# Shaping a minibinder for a CpXC domain-containing protein

The target is a CpXC domain-containing protein from Candidatus Marinimicrobia.

Target sequence, possibly a single domain: MLLACPECGAESPYDVWQSINTAEDPLAREEVLQGKINIFECPKCETRSMIPSSLLYHDPDRRIIAQYYPPESMKESNFFDQFDPEGRITLPIPEKQRENMPEYLNNIHVTFTMQELILYIRFREELFVKQRQKRVKESER

Starting minibinder: MELSEEAREVLERGFARLDEDQAEAVYEFVERIKENGGASEDPRAFIIFLSRLIETVAGLSRRRR

In silico complex, binder last:
């Protein structure tokens, strides 16, 4: 995808991530946590900026699924119409397709800043570790 | 400050489902985001973020079934 530098207008190709599955791309987790995903770096003027793309982050091993929406998405006047009062997607989806999915995939977390996404992932990973440690302690002789 | 009554009721019902440890974890996490300047400034986005967070945390203790 060709992107133009917001400062000098130089164009360069970038691979924009719209979804990550950490079981398929294990190195991508670290890129997200370091704030390096979808960062444009101009080859001429060295300007750095975030590419305004949504991102679905999925870690199936920890049952973490979270959607990031950039601020640019919220400029659309009808952006919030897709959510019910509890923050679930309200668009029609066939019930038959959802019956065969693991339940956590029906409870996608939603974030609106990259910092919210990063901190949410770390929060969930900490909870995952605590849950495993509790199970290990209960199974010890 | 300009939370609708519906949004406040949704959040209150959500928090009532959390035990004390879960509620403390949620409060600490939200404060950490706010202290780092990472929270969205749009009130609708913040309500959605909180509602999904609370539901996720409440569901973790029930997923053992």
């Amino acid at each position: 995808m060709l992107l133009a530098c917001p400062e000098c207008g130089a164009e360069s190709p970038y691979d924009v991530w719209q979804s990550i599955n950490t079981a398929e791309d294990p190195l991508a987790r670290e890129e997200v946590l370091q704030g390096k995903i979808n960062i444009f770096e101009c080859p001429k003027c060295e300007t750095r900026s975030m590419i305004p793309s949504s991102l679905l982050y999925h870690d199936p091993d920890r049952r973490i699924i979270a959607q990031y929406y950039p601020p640019e998405s919220m400029k659309e006047s009808n952006f919030f119409d897709q959510f019910d009062p509890e923050g679930r997607i309200t668009l029609p989806i066939p019930e038959k397709q959802r019956e065969n999915m693991p339940e956590y995939l029906n409870n996608i977390h939603v974030t609106f800043t990259m910092q919210e996404l990063i901190l949410y992932i770390r929060f969930r990973e900490e909870l995952f570790v605590k849950q495993r440690q509790k199970r290990v302690k209960e199974s010890e002789r | 400050m300009e939370l609708s009554e519906e949004a406040r009721e949704v959040l209150e019902r959500g928090f009532a489902r959390l035990d004390e440890d879960q509620a403390e974890a949620v409060y600490e996490f939200v404060e950490r985001i706010k202290e780092n300047g990472g929270a969205s400034e749009d009130p609708r986005a913040f309500i959605i973020f909180l509602s999904r967070l609370i539901e996720t945390v409440a569901g973790l203790s029930r997923r053992r079934r």

Every structure and outcome here is a model's prediction, and none has been tested by experiment.

## The binder's third helix and the loop before it

Is there any binding penalty from changing the binder by E6D and R44Y?

Result: None to speak of is predicted, and no bonus either. The shorter D6 loses its hold on target P85, while Y44 lies against target F80 as the arginine did. The starting design remains the current lead.

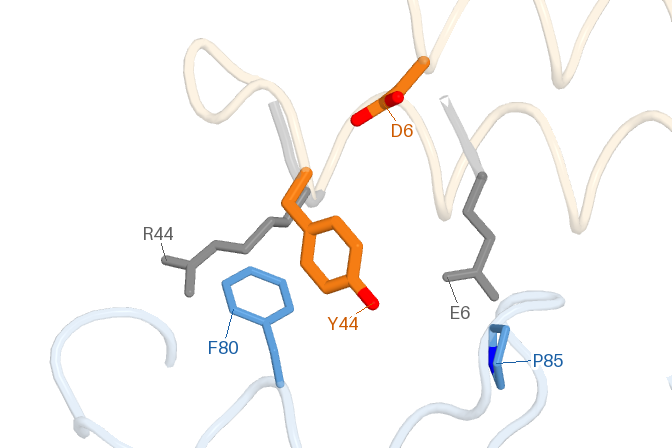
R44Y and E6D near target F80 and P85, with old side chains in gray, new ones in orange and target residues in blue. Here and below, any dashes link polar atoms that lie close in one sampled model; the text follows the consensus of the predictions, so the two can differ.

Do A39N, F49H and E55D weaken the interaction between binder and target?

Result: No, the modelled interaction is essentially unaffected. Binder H49 keeps the phenylalanine's contacts and adds a hydrogen bond to target H109. D55 retains the salt bridge to target R88 while avoiding the like charge of target E86, and N39 stays peripheral. These apparent gains bring no clear benefit, so the current lead stands.

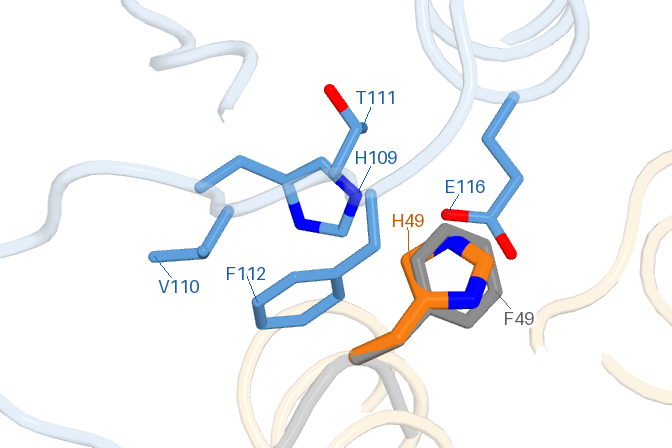
F49H beside target H109, T111, F112 and E116.

Does the variant with G38L, R52W and L53F weaken or strengthen the association?

Result: It greatly weakens the predicted association, leaving no reliable placement for the binder. In the current lead, R52 hydrogen-bonds to target N107, L53 rests on target Y120 and F123, and the G38 backbone bonds to target T113. Bulkier residues may disrupt these contacts, but none can be blamed individually.

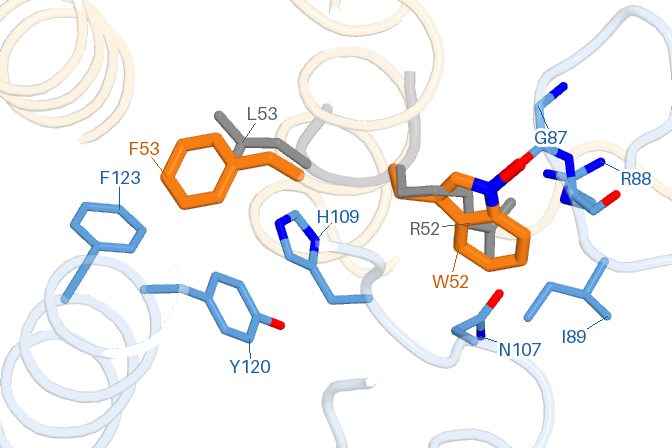
R52W and L53F with target R88, N107, H109, Y120 and F123.

Any binding penalty from D42N and F49Y?

Result: None; the prediction is a bonus, and this variant becomes the current lead. Binder position 42 sheds its charge and moves from target F80 to M74. Y49 keeps target H109 but leaves T111 and E116. The binder's loop gains contacts with target F112 and E116 through A39, while its first helix releases target P85 and E86. A better-seated loop may explain the gain.

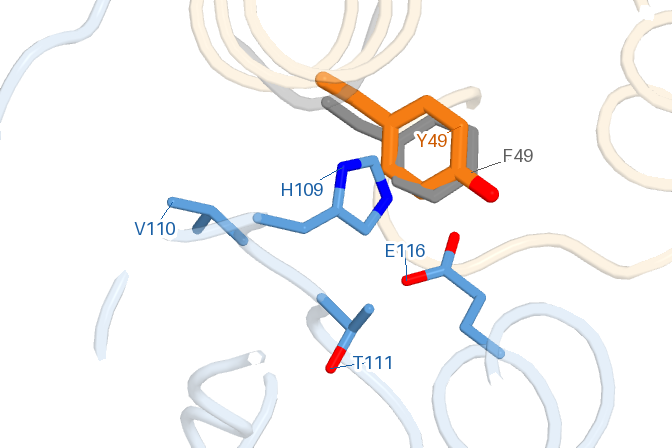
F49Y beside target H109, V110, T111 and E116.

Do N42P and R52K weaken the interaction?

Result: Yes, the computed interaction is weaker, and both changes are dropped. P42 still touches target M74, but K52 lacks arginine's hydrogen bonds to target N107 and the E86 backbone. Lysine's single amine may be a poor substitute for the branched guanidinium group, though proline could also constrain the loop, whose contacts rearrange.

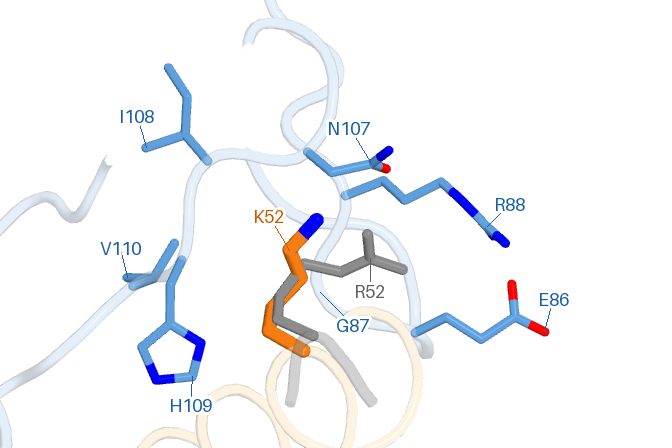
R52K among target E86, G87, R88, N107 and H109.

Does the variant with G38H, S40N and A45F weaken or strengthen the association?

Result: It strengthens it in the model, and all three changes join the current lead. Where A45 reached target F80 and F112, F45 also reaches F83 and V110. H38 settles against target P71, F112 and T113, where glycine offered little, and N40 makes no lasting contact. Filling a hydrophobic patch with a ring plausibly helps, though its share cannot be separated from the loop changes.

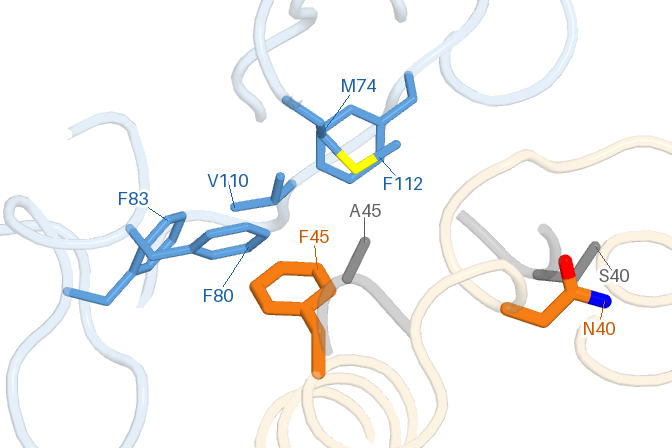
A45F and S40N with target F80, F83, V110 and F112.

## The face around target F123

Is there any binding penalty from D21E, A25L and L53Y?

Result: Yes, a large predicted penalty, with no dependable structure for the complex. In the current lead, A25 sits against target F123 and L127, L53 also meets F123, and D21 only grazes the target. Enlarging two side chains around the same ring may overcrowd it.

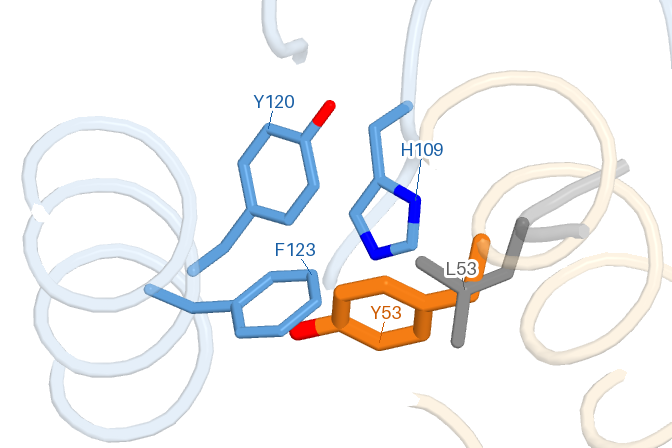
L53Y near target H109, Y120 and F123.

Do F29L and E55N weaken the interaction?

Result: Yes, severely in the prediction, and the binder's position becomes uncertain. Binder F29 had spanned target L119, Y120 and F123, whereas E55 merely brushed target N107. Losing the broad aromatic surface is the likelier cause, although the variant also removes a charge.

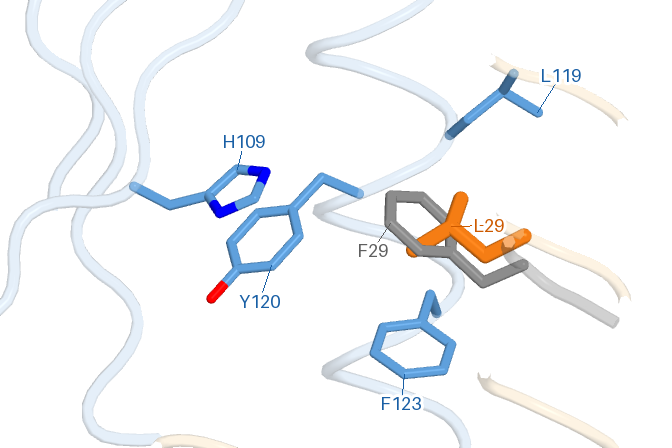
F29L facing target L119, Y120 and F123.

Does the variant with A25Y, H38N and R52T weaken or strengthen the association?

Result: It is expected to weaken it sharply, and no convincing complex emerges. Three contact sites change together: the small alanine against target F123 and L127, the histidine against target P71, F112 and T113, and the long arginine reaching target N107. Crowding at the first or lost reach at the others could be responsible.

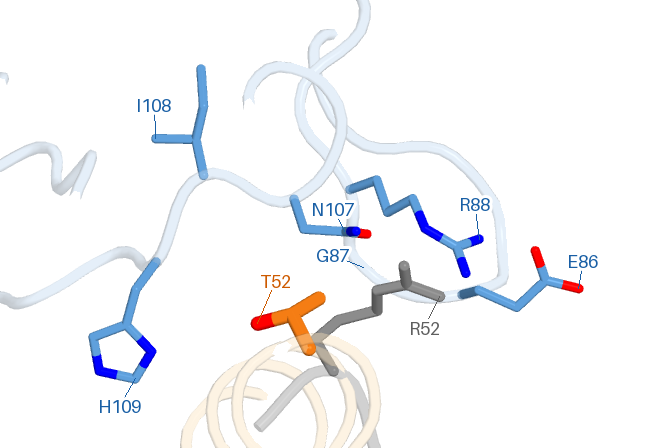
R52T near target G87, R88 and N107.

Any binding penalty from Q22E, F29I and A39V?

Result: Yes, the computed penalty is heavy, and the binding arrangement is unresolved. Binder Q22 and A39 had only glancing contacts, so suspicion falls on position 29. Like leucine, isoleucine is hydrophobic but offers no flat ring to target Y120 and F123. Neither replacement is tested alone, however.

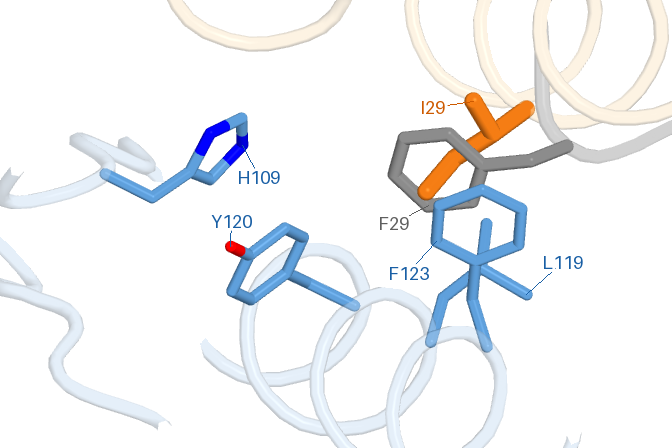
F29I facing target L119, Y120 and F123.

Do A25L and I33L weaken the interaction?

Result: Yes, the modelled interaction is much weaker. L33 still meets target E116, but L25 keeps only target L127 and loses F123. The binder shifts: its V26 also leaves F123, and its D19 loses a salt bridge to target K134. A new bridge from binder R32 to target E126 does not make up the loss. Alanine may allow a closeness between helices that leucine prevents.

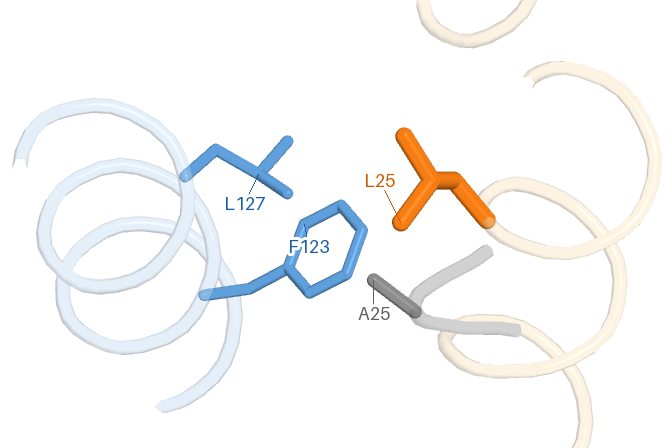
A25L beside target F123 and L127.

Does the variant with A25L and L53Y weaken or strengthen the association?

Result: It weakens the predicted association drastically, with no trustworthy placement. This pair appeared earlier with D21E, so that change is not needed for the loss. Extra bulk at one or both positions touching target F123 is a reasonable explanation.

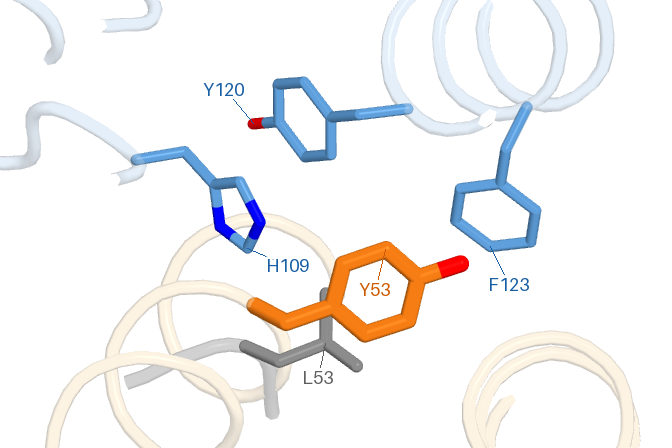
L53Y with target H109, Y120 and F123.

## Target H109 and the helix from E116 to R135

Is there any binding penalty from G37L, Y49W and L60M?

Result: None; predicted binding improves, and all three changes enter the current lead. L37 leans on target E116, which glycine hardly reached. W49 stays against target H109, trading tyrosine's hydrogen bonds to H109 and E116 for one to the target's V110 backbone. The longer, flexible M60 keeps target R124 and L127 and adds F128, while its backbone hydrogen bond moves from target Q131 to R135. Broader packing may underlie the gain, but no single change can claim it.

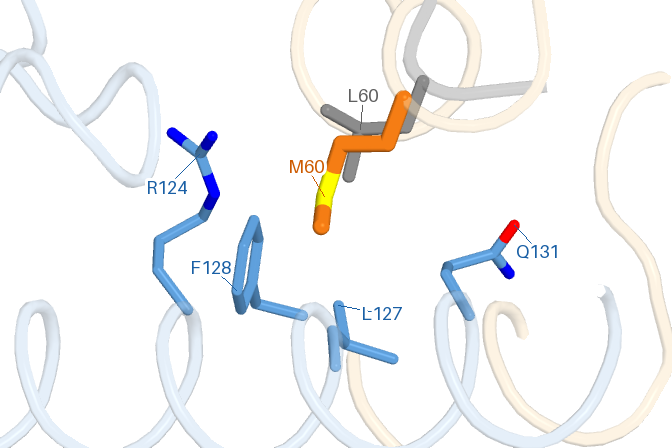
L60M among target R124, L127, F128 and Q131.

Do H38I, R52N and R64Q weaken the interaction?

Result: Yes, by a wide margin in the model. Yet I38 touches more target residues than histidine did, and N52 replaces the hydrogen bond to target N107 with bonds to H109 and the G87 and I108 backbones. Binder position 64 stays unengaged. The cost may lie farther away, where binder A25 and V26 lose target F123, and A25 also loses L127.

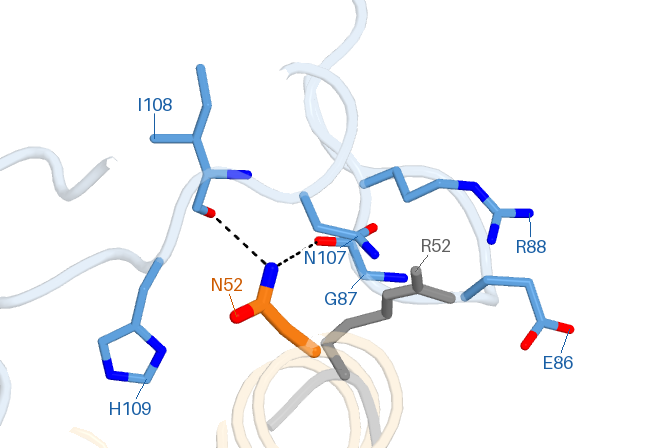
R52N among target G87, N107, I108 and H109.

Does the variant with E28R, I33L and L50V weaken or strengthen the association?

Result: It greatly weakens the computed association. Binder positions 28 and 50 have no stable target contact before or after, and L33 keeps target E116, so the changed residues' contacts do not explain it. Binder A25 and V26 lose target F123, however, and L37 loses target E116, suggesting an indirect effect on how the helices sit.

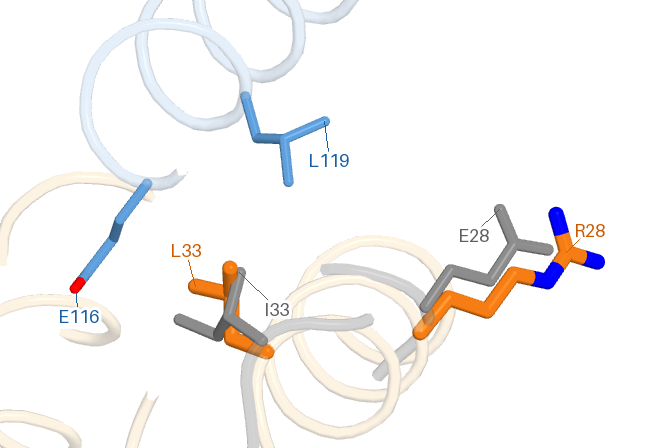
I33L and E28R with target E116 and L119.

Any binding penalty from A25L and W49Y?

Result: Yes, a steep one is predicted. Y49 keeps target H109 but gives up the bond to the target's V110 backbone. L25 again holds target L127 without F123, and the binder shifts, breaking its D19 salt bridge to target K134. Seeing the same losses with a different companion change strengthens the case against leucine at 25.

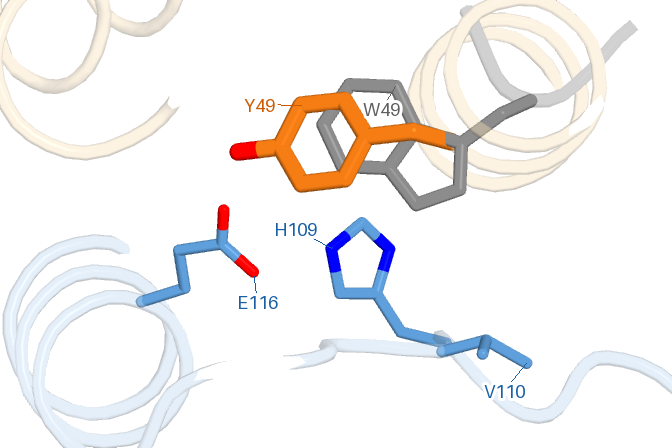
W49Y beside target H109, V110 and E116.

## Around target Y120 and R124

Do D21E, L53Y and T56D weaken the interaction?

Result: Yes, the predicted interaction is far weaker, with no settled arrangement to inspect. Binder D21 and T56 had only skimmed the target, while L53 lay against target F123. Tyrosine's larger ring and polar hydroxyl may fit poorly there even with A25 intact, though the new charge at 56 is also suspect.

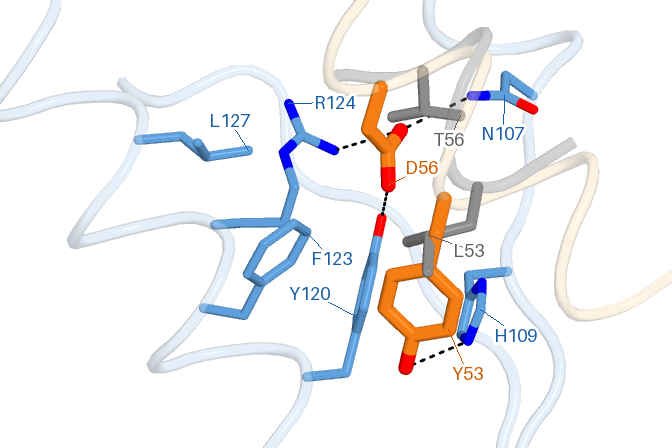
T56D and L53Y near target N107, Y120, F123 and R124.

Does the variant with W49Y and T56D weaken or strengthen the association?

Result: It weakens it greatly in the model. D56 looks attractive, turning threonine's faint contacts into hydrogen bonds with target N107 and Y120 and a salt bridge with target R124. But Y49 loses the bond to target V110, and binder A25 and V26 come off target F123. The new polar contacts may not repay the lost packing and the cost of stripping water from a carboxylate.

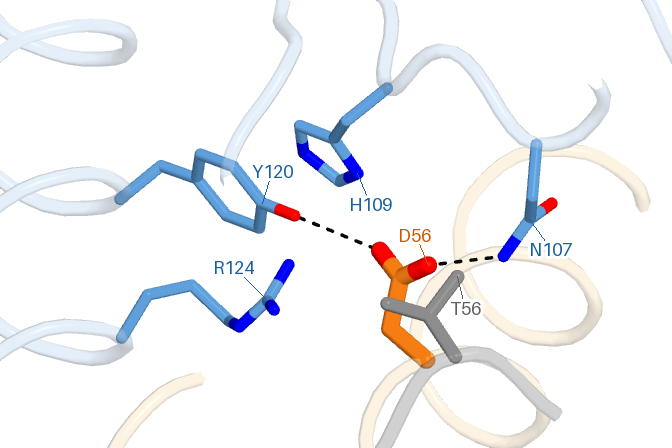
T56D among target N107, Y120 and R124.

Is there any binding penalty from D21E, Q22E and L53Y?

Result: Yes, a large one is expected, and the binder cannot be placed reliably. Binder D21 and Q22 had sat at the fringe, near target L127. Every variant carrying L53Y fares this way, which suggests that tyrosine is unsuited to the space beside target F123, although it is never tested alone.

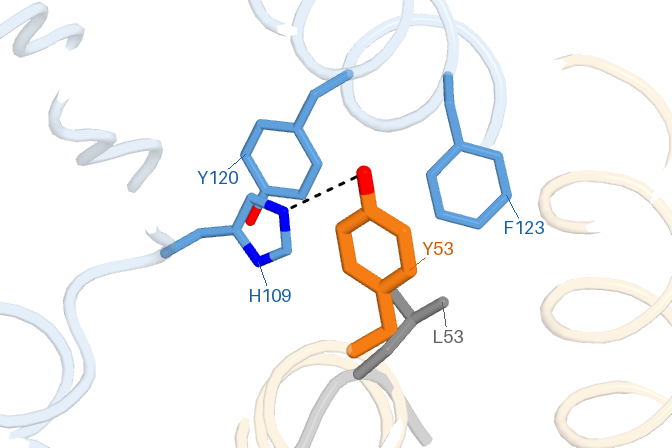
L53Y beside target H109, Y120 and F123.

## The whole interface

The best design carries G37L, G38H, S40N, D42N, A45F, F49W (by way of tyrosine) and L60M. Its predicted binding is far better than the starting design's, and its interface is modelled with confidence.

Final sequence: MELSEEAREVLERGFARLDEDQAEAVYEFVERIKENLHANENPRFFIIWLSRLIETVAGMSRRRR

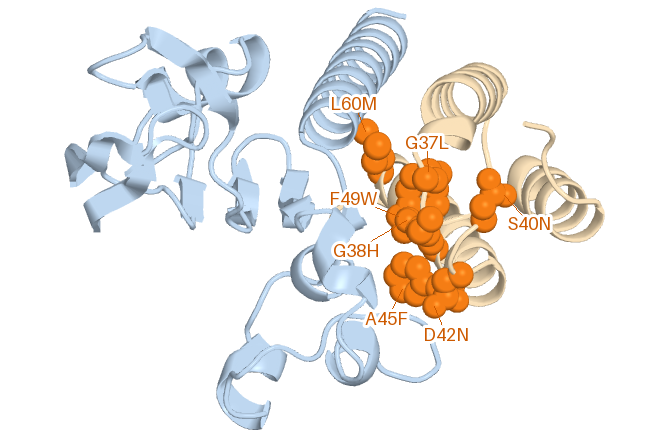
The final complex, with the target in pale blue, the binder in pale orange and side chains that differ from the start as orange spheres.

What does this target want from a binder? The predictions favor a close hydrophobic fit around target F123, supplied by a small A25, an aromatic F29 and the aliphatic V26, L53 and V57. Elsewhere they favor larger side chains: F45 against target F80, F83 and F112, W49 against target H109 with a hydrogen bond to the V110 backbone, and M60 reaching target F128. In the binder's loop, L37 and H38 offer surfaces that glycine cannot. The favored polar links join binder R52 to target N107 and binder D19 to target K134.

Because the changes come in groups, these preferences are inferences. The predictions argue against added bulk at binder positions 25 and 53, losing the ring at 29, replacing R52, and probably I33L and T56D. Above all, they favor preserving the packing on target F123: variants that loosen it are predicted to bind much worse, even when they gain hydrogen bonds or salt bridges.